Researcher: This site on metalloproteinase inhibitor 4 mixes hydrophobic strand residues with polar and acidic loops. How can a nanobody cover the greasy surface while satisfying the polar groups around it?

The target sequence is: MPWSPLDALSWALVLRLLALLRPPGLGEACTCAPAHPQQHVCHSALVIRAKISSEKVVPASEDPTDTQKLIRYEIKQIKMFKGFEKAKDVQYVYTPFDSSLCGVKLETNSQKQYLLTGQILSDGKVFIHLCNYIEPWEDLSWVQRESLNHHYHQNCGCQITTCYAVPCTISAPNECLWTDWLLERKLYGYQAQHYVCMKHVDGICTWYRGHLHLRKEYVDIIQP

The starting nanobody is: EVQLLESGGGEVQPGGSLRLSCAASGFTFELSIMSWYRQAPGKQREWVSTIDISGDTAYAESVKGRFTISRDNAKNTLYLQMSSLRAEDTAVYYCAARNPAAGPWYDPREELYQYWGQGTLVTVKP

Predicted complex (target, then binder):
């Protein structure tokens, strides 16, 4: 049977529906997938503690068809935790100017210190956005500050899986279940603030609560 | 105006090679995560490979070891080098771009990708 004129109309409707169903992109709002601070450290090229000296709006590229802009933040690096092989002394970090592209607003010309995580572009620019792990330094817990030195980076062989709903179960021996979203409805709750997913000798990963005293071999046991 | 224009498709014998290109304009290419997708006739579109803004790459298991994704930020061009082609690689190949902040760079979900090309046909003869 030959195809009918309705087949041509069906294809036109399919093409129109496909055009309407194309993802609009994320231009209307910046939405971040949750990630534990350890995941941020493991997946970022750069992790630094810094102050922000000044800011300047610059073009995103030399391409005349590209109308996007960046904010270039001048920083004073206080400490680098990760990224030494690609960035010896970071003077500038870049973020989208538009909040719809997940640009980050940082206080400039103040004593406020930040933890910054980000990527290093092929031309050497350090790029950050709202969905990186960016926090005022004073808002980090003591465990987080200590874990930035070693524990986060040393345990990147562990998988941290975000629990969005029940059931949420371990599917691999190197997996820790991150439940802050599920239990506290927070992006960074108790596990983000106080726990590291640590790899043991047998390759099994478990949540390890950071200790608060000099003998780091102890693990706090939940007290009554 | 954002454009992604694929080229380099064509007919090839089993075991052969092709190099696909995707020319980009109208957005900041170097700040975009770039992917290849493909759609065989009668099938759902499937993820093939991703390259992030720092150059890290990921591949679908069906193409790992045979395909290589790369990017040239100076030319605003994405590439897919395809080798050891098989009949099941026959598809329309699409270039796609996304915002790096929308989630982990390796997330293959199509709804994360804002910009899409029109595709280039690759046919591997039986």
């Amino acid at each position: 049977m030959p195809w009918s004129p309705l087949d041509a109309l069906s294809w036109a409707l399919v093409l129109r529906l496909l055009a309407l169903l194309r993802p609009p992109g994320l231009g209307e709002a910046c939405t971040c997938a949750p990630a534990h601070p350890q995941q941020h450290v493991c997946h970022s090229a750069l992790v630094i503690r810094a102050k922000i000296s000044s800011e300047k709006v610059v073009p995103a590229s030399e391409d005349p068809t590209d109308t996007q802009k960046l904010i270039r933040y001048e920083i004073k690096q206080i400490k680098m935790f990760k990224g030494f092989e690609k960035a010896k002394d970071v003077q500038y970090v870049y973020t989208p100017f538009d909040s719809s592209l997940c640009g980050v607003k940082l206080e400039t010309n103040s004593q406020k210190q930040y933890l910054l995580t980000g990527q290093i572009l092929s031309d050497g620019k350090v790029f950050i956005h709202l969905c990186n792990y960016i926090e005022p330094w004073e808002d980090l817990s003591w465990v987080q500050r200590e874990s930035l030195n070693h524990h986060y980076h040393q345990n990147c062989g562990c998988q941290i899986t975000t629990c969005y709903a029940v059931p949420c179960t371990i599917s691999a021996p190197n997996e820790c279940l991150w439940t802050d979203w599920l239990l506290e409805r927070k992006l960074y709750g108790y596990q983000a603030q106080h726990y590291v997913c640590m790899k043991h000798v047998d390759g099994i990963c478990t949540w390890y609560r950071g200790h608060l005293h000099l003998r780091k071999e102890y693990v706090d046991i939940i007290q009554p | 105006e954002v454009q992604l224009l694929e080229s380099g498709g064509g007919e090839v014998q089993p075991g052969g090679s092709l190099r696909l290109s995707c020319a980009a304009s109208g957005f900041t290419f170097e700040l975009s995560i770039m992917s290849w997708y493909r759609q065989a006739p009668g099938k759902q579109r499937e993820w093939v490979s991703t390259i992030d803004i720092s150059g890290d790459t990921a591949y679908a298991e069906s193409v790992k070891g045979r395909f290589t994704i790369s990017r040239d930020n100076a030319k605003n061009t994405l590439y897919l080098q395809m080798s050891s082609l098989r009949a099941e690689d026959t598809a329309v190949y699409y270039c796609a771009a996304r915002n790096p902040a929308a989630g982990p760079w390796y997330d293959p979900r199509e709804e994360l990708y804002q910009y899409w090309g029109q595709g280039t046909l690759v046919t591997v003869k039986p």

Modeller: The structures and binding effects here are inferred by computation, not observed. Numbering is sequential along each chain. Initially, binder Leu31 and Ile53 share target Leu121 and Phe127, while binder Thr28 and Ala101 meet target loops.

Researcher: What happens with binder mutations Leu31 to Thr in CDR1 and Asn99 to Leu in CDR3?

Modeller: Predicted affinity is essentially unchanged, so the start remains the parent sequence. Thr31 keeps target Leu121 and Phe127 but loses Leu70, while Leu99 rests against target Leu101, which asparagine only grazed. A loss and a gain may cancel.

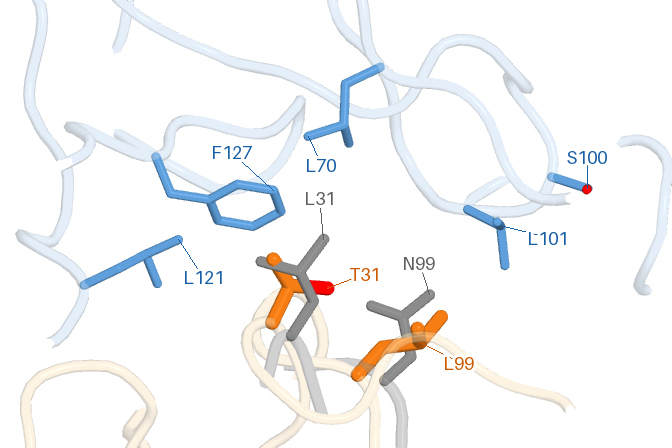
Leu31 to Thr and Asn99 to Leu, old side chains gray and new orange, with target Leu70, Leu101, Leu121 and Phe127 in blue. Here and below, any dashes link polar atoms that lie close in one sampled model; only those that persist from model to model count as bonds in the text.

Researcher: And Gly55 to Asp, in CDR2?

Modeller: It is predicted to strengthen binding and is carried forward. Glycine had no lasting contact, and aspartate only brushes target Ser122. However, neighbouring binder Ser54 gains a hydrogen bond to the target's Ile120 backbone, so replacing flexible glycine may help position the loop.

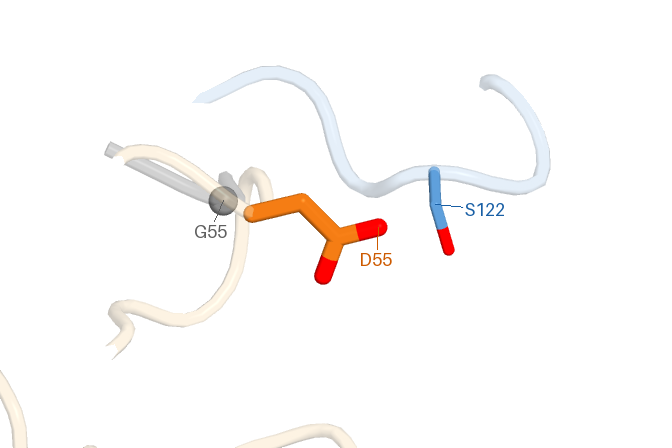
Gly55 to Asp, with target Ser122.

Researcher: What about Leu31 to Val?

Modeller: Predicted affinity falls sharply. Leucine lay against target Leu70, Leu121 and Phe127, whereas this variant cannot be placed reliably. Valine is shorter and branches nearer the backbone, so it may fit poorly, though similarly shaped threonine was tolerated alongside Leu99.

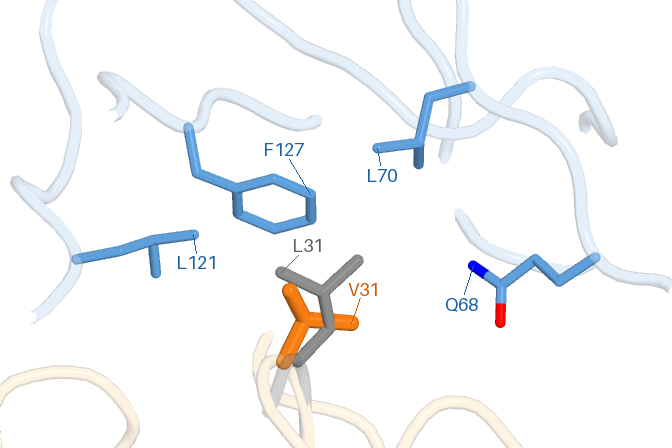
Leu31 to Val overlaid on the parent pose, with target Leu70, Leu121 and Phe127.

Researcher: How does Glu30 to Ser, in CDR1, fare?

Modeller: The predicted effect is positive, and this becomes the parent sequence. Glutamate skimmed target Ala60 and Leu121, and serine skims only Leu121, which explains little. In the starting model Glu30 lay near target Asp123, so reduced charge repulsion is possible.

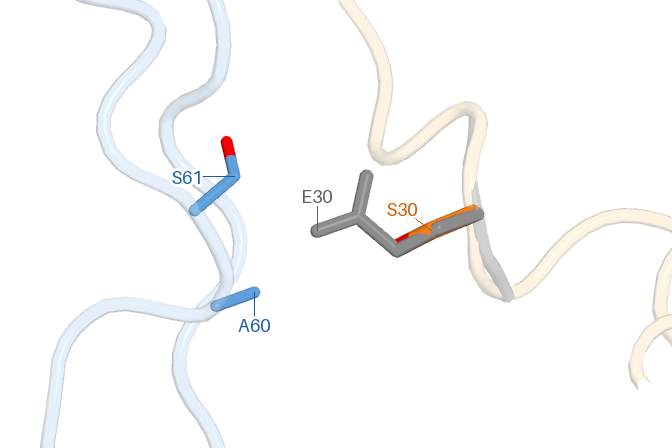
Glu30 to Ser, with target Ala60 and Ser61.

Researcher: And Ser54 to Tyr, in CDR2?

Modeller: It is predicted to destabilize the complex greatly, and no convincing binding mode emerges. A bulky ring probably cannot fit where serine's small hydroxyl bonds to the backbone of target Ile120.

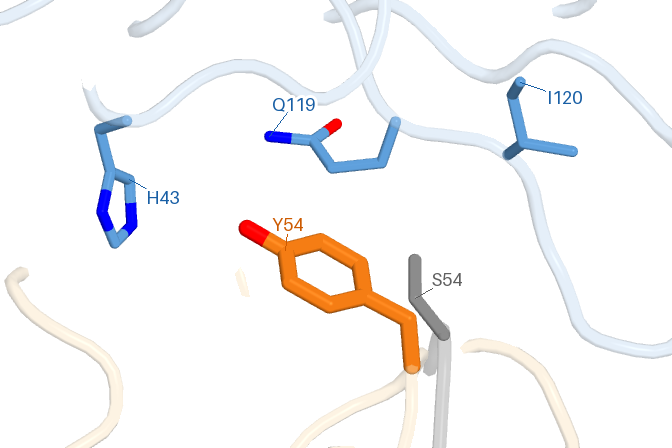
Ser54 to Tyr, with target His43, Gln119 and Ile120.

Researcher: What does Ala101 to Leu do in CDR3?

Modeller: It is predicted to weaken binding severely. Alanine's methyl nestles against target Cys102, His129 and Cys131. Leucine may overfill that space, though there is no trustworthy pose to confirm it.

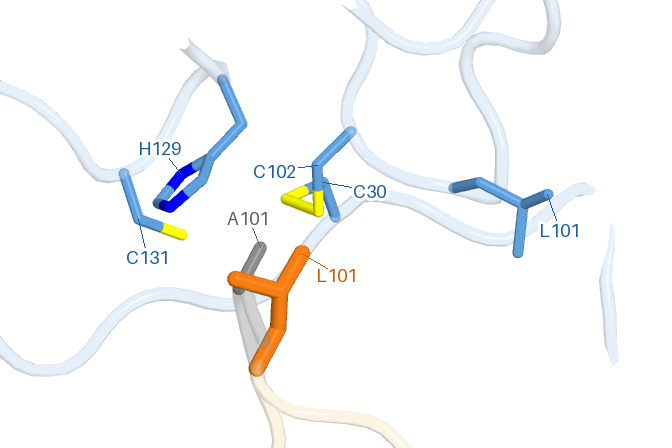
Ala101 to Leu, with target Cys102, His129 and Cys131.

Researcher: Suppose Ile53 to His in CDR2 accompanies Pro100 to Ser in CDR3?

Modeller: The predicted effect is strongly negative, leaving the nanobody's placement uncertain. Ile53 covered target Gln119, Leu121 and Phe127, while Pro100 lightly touched target Phe127 and His129. Polar histidine may suit that patch poorly, or losing proline may loosen CDR3. The pair cannot separate these explanations.

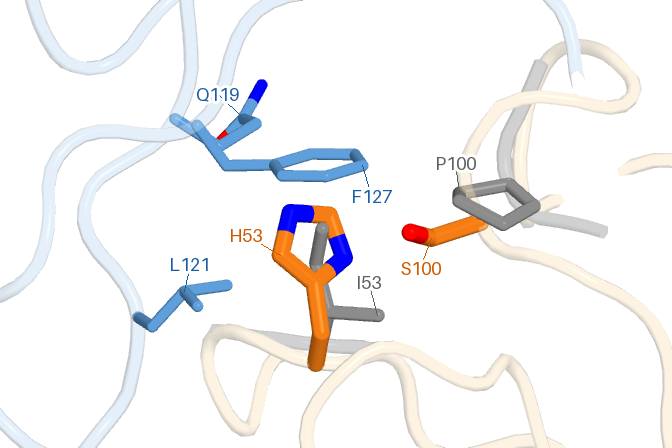
Ile53 to His and Pro100 to Ser overlaid on the parent pose, with target Gln119, Leu121 and Phe127.

Researcher: What about Leu31 to Phe?

Modeller: Predicted affinity falls steeply, and no dependable pose replaces leucine's fit against target Leu70, Leu121 and Phe127. Phenylalanine is hydrophobic too, which suggests that size and shape matter here.

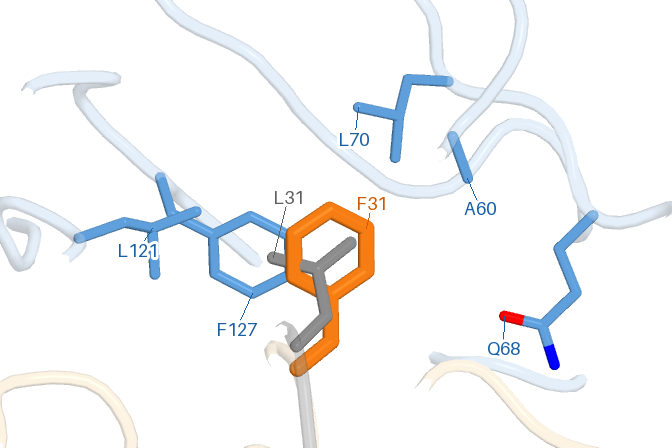
Leu31 to Phe, with target Leu70, Leu121 and Phe127.

Researcher: And Phe27 to Leu in CDR1, with Ser54 to Arg?

Modeller: Together they are predicted to destabilize the complex markedly, with no clear docking arrangement. Phe27 only grazed target Asp63 and Asp66 but may support its own loop. Long, charged arginine may forfeit serine's bond to target Ile120. Either mutation could be responsible.

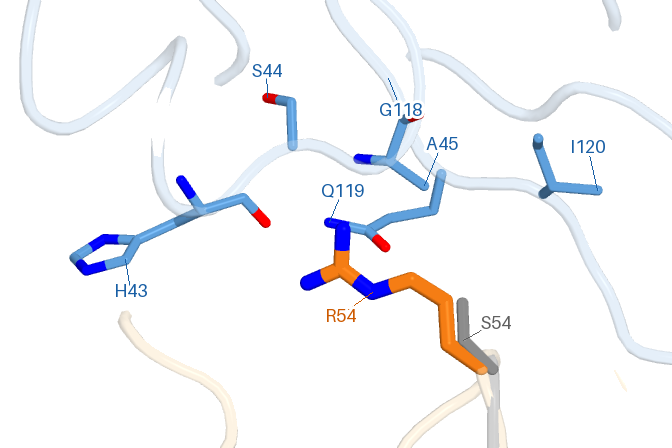
Ser54 to Arg overlaid on the parent pose, with target His43, Gln119 and Ile120.

Researcher: What follows from Ser30 to Tyr, with Tyr106 to Asp in CDR3?

Modeller: Predicted affinity rises, and both enter the parent sequence. Where serine hardly reached target Leu121, tyrosine lies against it and Ala60, and hydrogen bonds to the Ala60 backbone. Meanwhile, binder Thr28 loses its packing with target Ala60, as does binder Leu31 with target Leu70. Position 106 has no persistent contact before or after, so Tyr30 is the likelier contributor, though no variant isolates it.

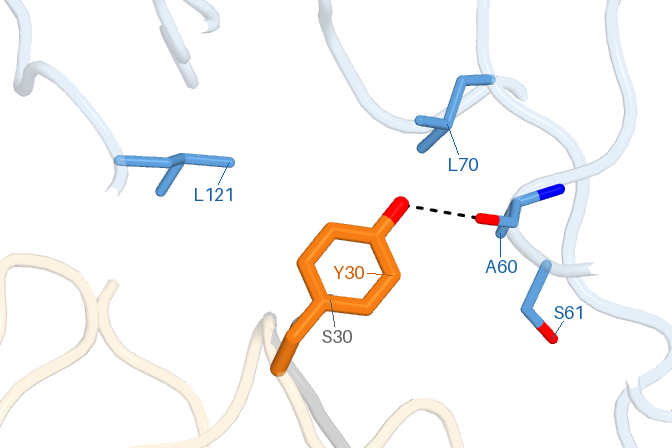
Ser30 to Tyr, with target Ala60, Ser61, Leu70 and Leu121.

Researcher: How about Ser54 to Ile with Ala101 to Tyr?

Modeller: This variant is predicted to weaken binding greatly. Ile54 meets target Gln119 but lacks the hydroxyl that bonded to Ile120. Tyr101 keeps target Cys102 and His129, loses Cys131, and adds Pro96, Leu101 and Phe127. The nanobody shifts: its Asn73 gains a hydrogen bond to target Ser122, but its Leu31 leaves target Leu121 and its Ile53 leaves target Gln119. The new contacts apparently cannot repay the disrupted fit.

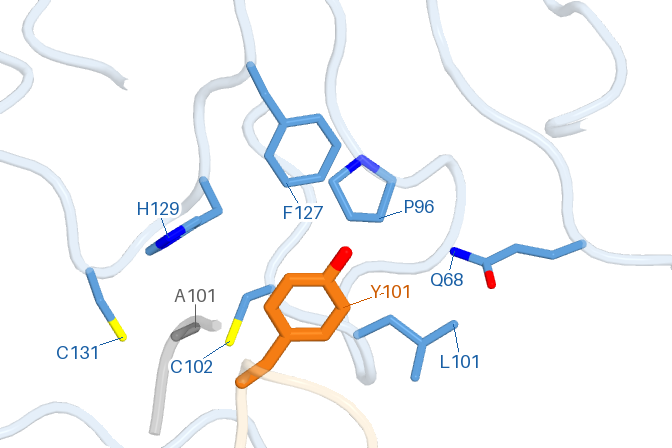
Ala101 to Tyr, with target Pro96, Leu101, Cys102, Phe127 and His129.

Researcher: And Thr57 to Ile, in CDR2?

Modeller: The predicted effect is about neutral, so Thr57 stays. Neither side chain engages the target steadily. Binder Thr28 and Leu31 regain target Ala60 and Leu70, respectively, without evident benefit.

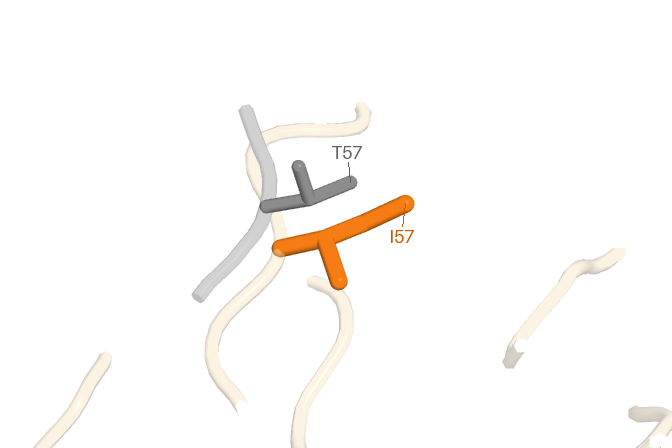
Thr57 to Ile, with no target residue near enough to draw.

Researcher: What does Thr28 to Tyr do in CDR1?

Modeller: Predicted affinity falls a long way, and the variant has no credible pose. Threonine sits against target Asp66 and hydrogen bonds to it and Gln68. Tyrosine also has a hydroxyl, but probably holds it too far out to preserve those bonds.

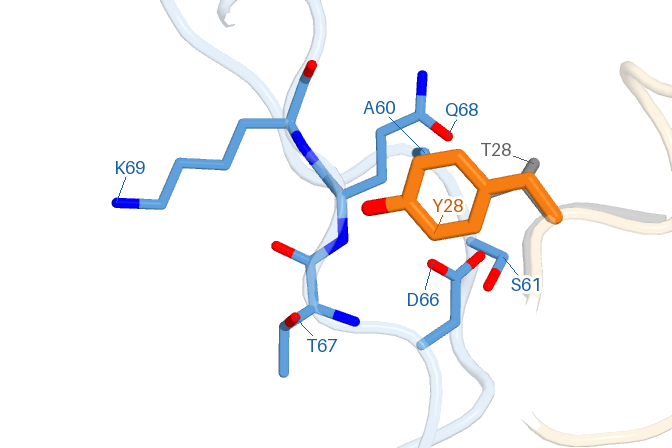
Thr28 to Tyr overlaid on the parent pose, with target Ala60, Asp66 and Gln68.

Researcher: And Leu31 to Ile together with Ser54 to Arg?

Modeller: The predicted effect is heavily negative, with the binding geometry unresolved. Isoleucine's different branching may disturb packing with target Leu121 and Phe127, and arginine may break the bond to target Ile120. Both variants containing Arg54 fare badly, but neither tests it alone.

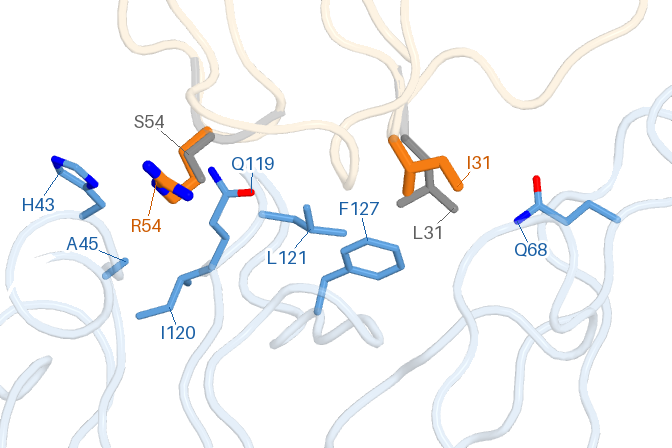
Leu31 to Ile and Ser54 to Arg overlaid on the parent pose, with target Ile120, Leu121 and Phe127.

Researcher: Which design comes out best overall?

Modeller: The one carrying Glu30 to Tyr, by way of serine, plus Gly55 to Asp and Tyr106 to Asp. Its predicted binding is far better than the start's, with moderate confidence in the modelled interface.

Its sequence is: EVQLLESGGGEVQPGGSLRLSCAASGFTFYLSIMSWYRQAPGKQREWVSTIDISDDTAYAESVKGRFTISRDNAKNTLYLQMSSLRAEDTAVYYCAARNPAAGPWDDPREELYQYWGQGTLVTVKP

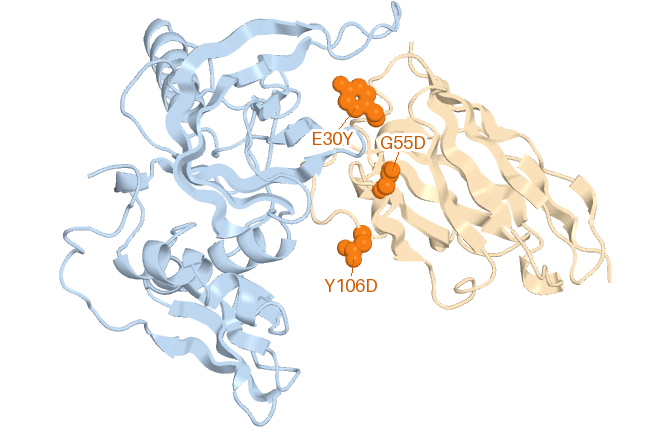
The whole final complex, target pale blue and binder pale orange, with side chains that differ from the start as orange spheres.

Researcher: So what does this target want from a binder?

Modeller: The predictions favor aliphatic Leu31 and Ile53 over target Leu121 and Phe127, and tiny Ala101 against target Cys102, His129 and Cys131. Small hydroxyl side chains suit the polar contacts: Thr28 for target Asp66 and Gln68, and Ser54 for the target's Ile120 backbone, perhaps helped by binder Asp55. Position 30 appears better without glutamate and accommodates tyrosine beside target Ala60 and Leu121. The predictions argue against added bulk at binder positions 28, 54 and 101, against valine or phenylalanine at 31, and against gaining contacts at the expense of the central fit.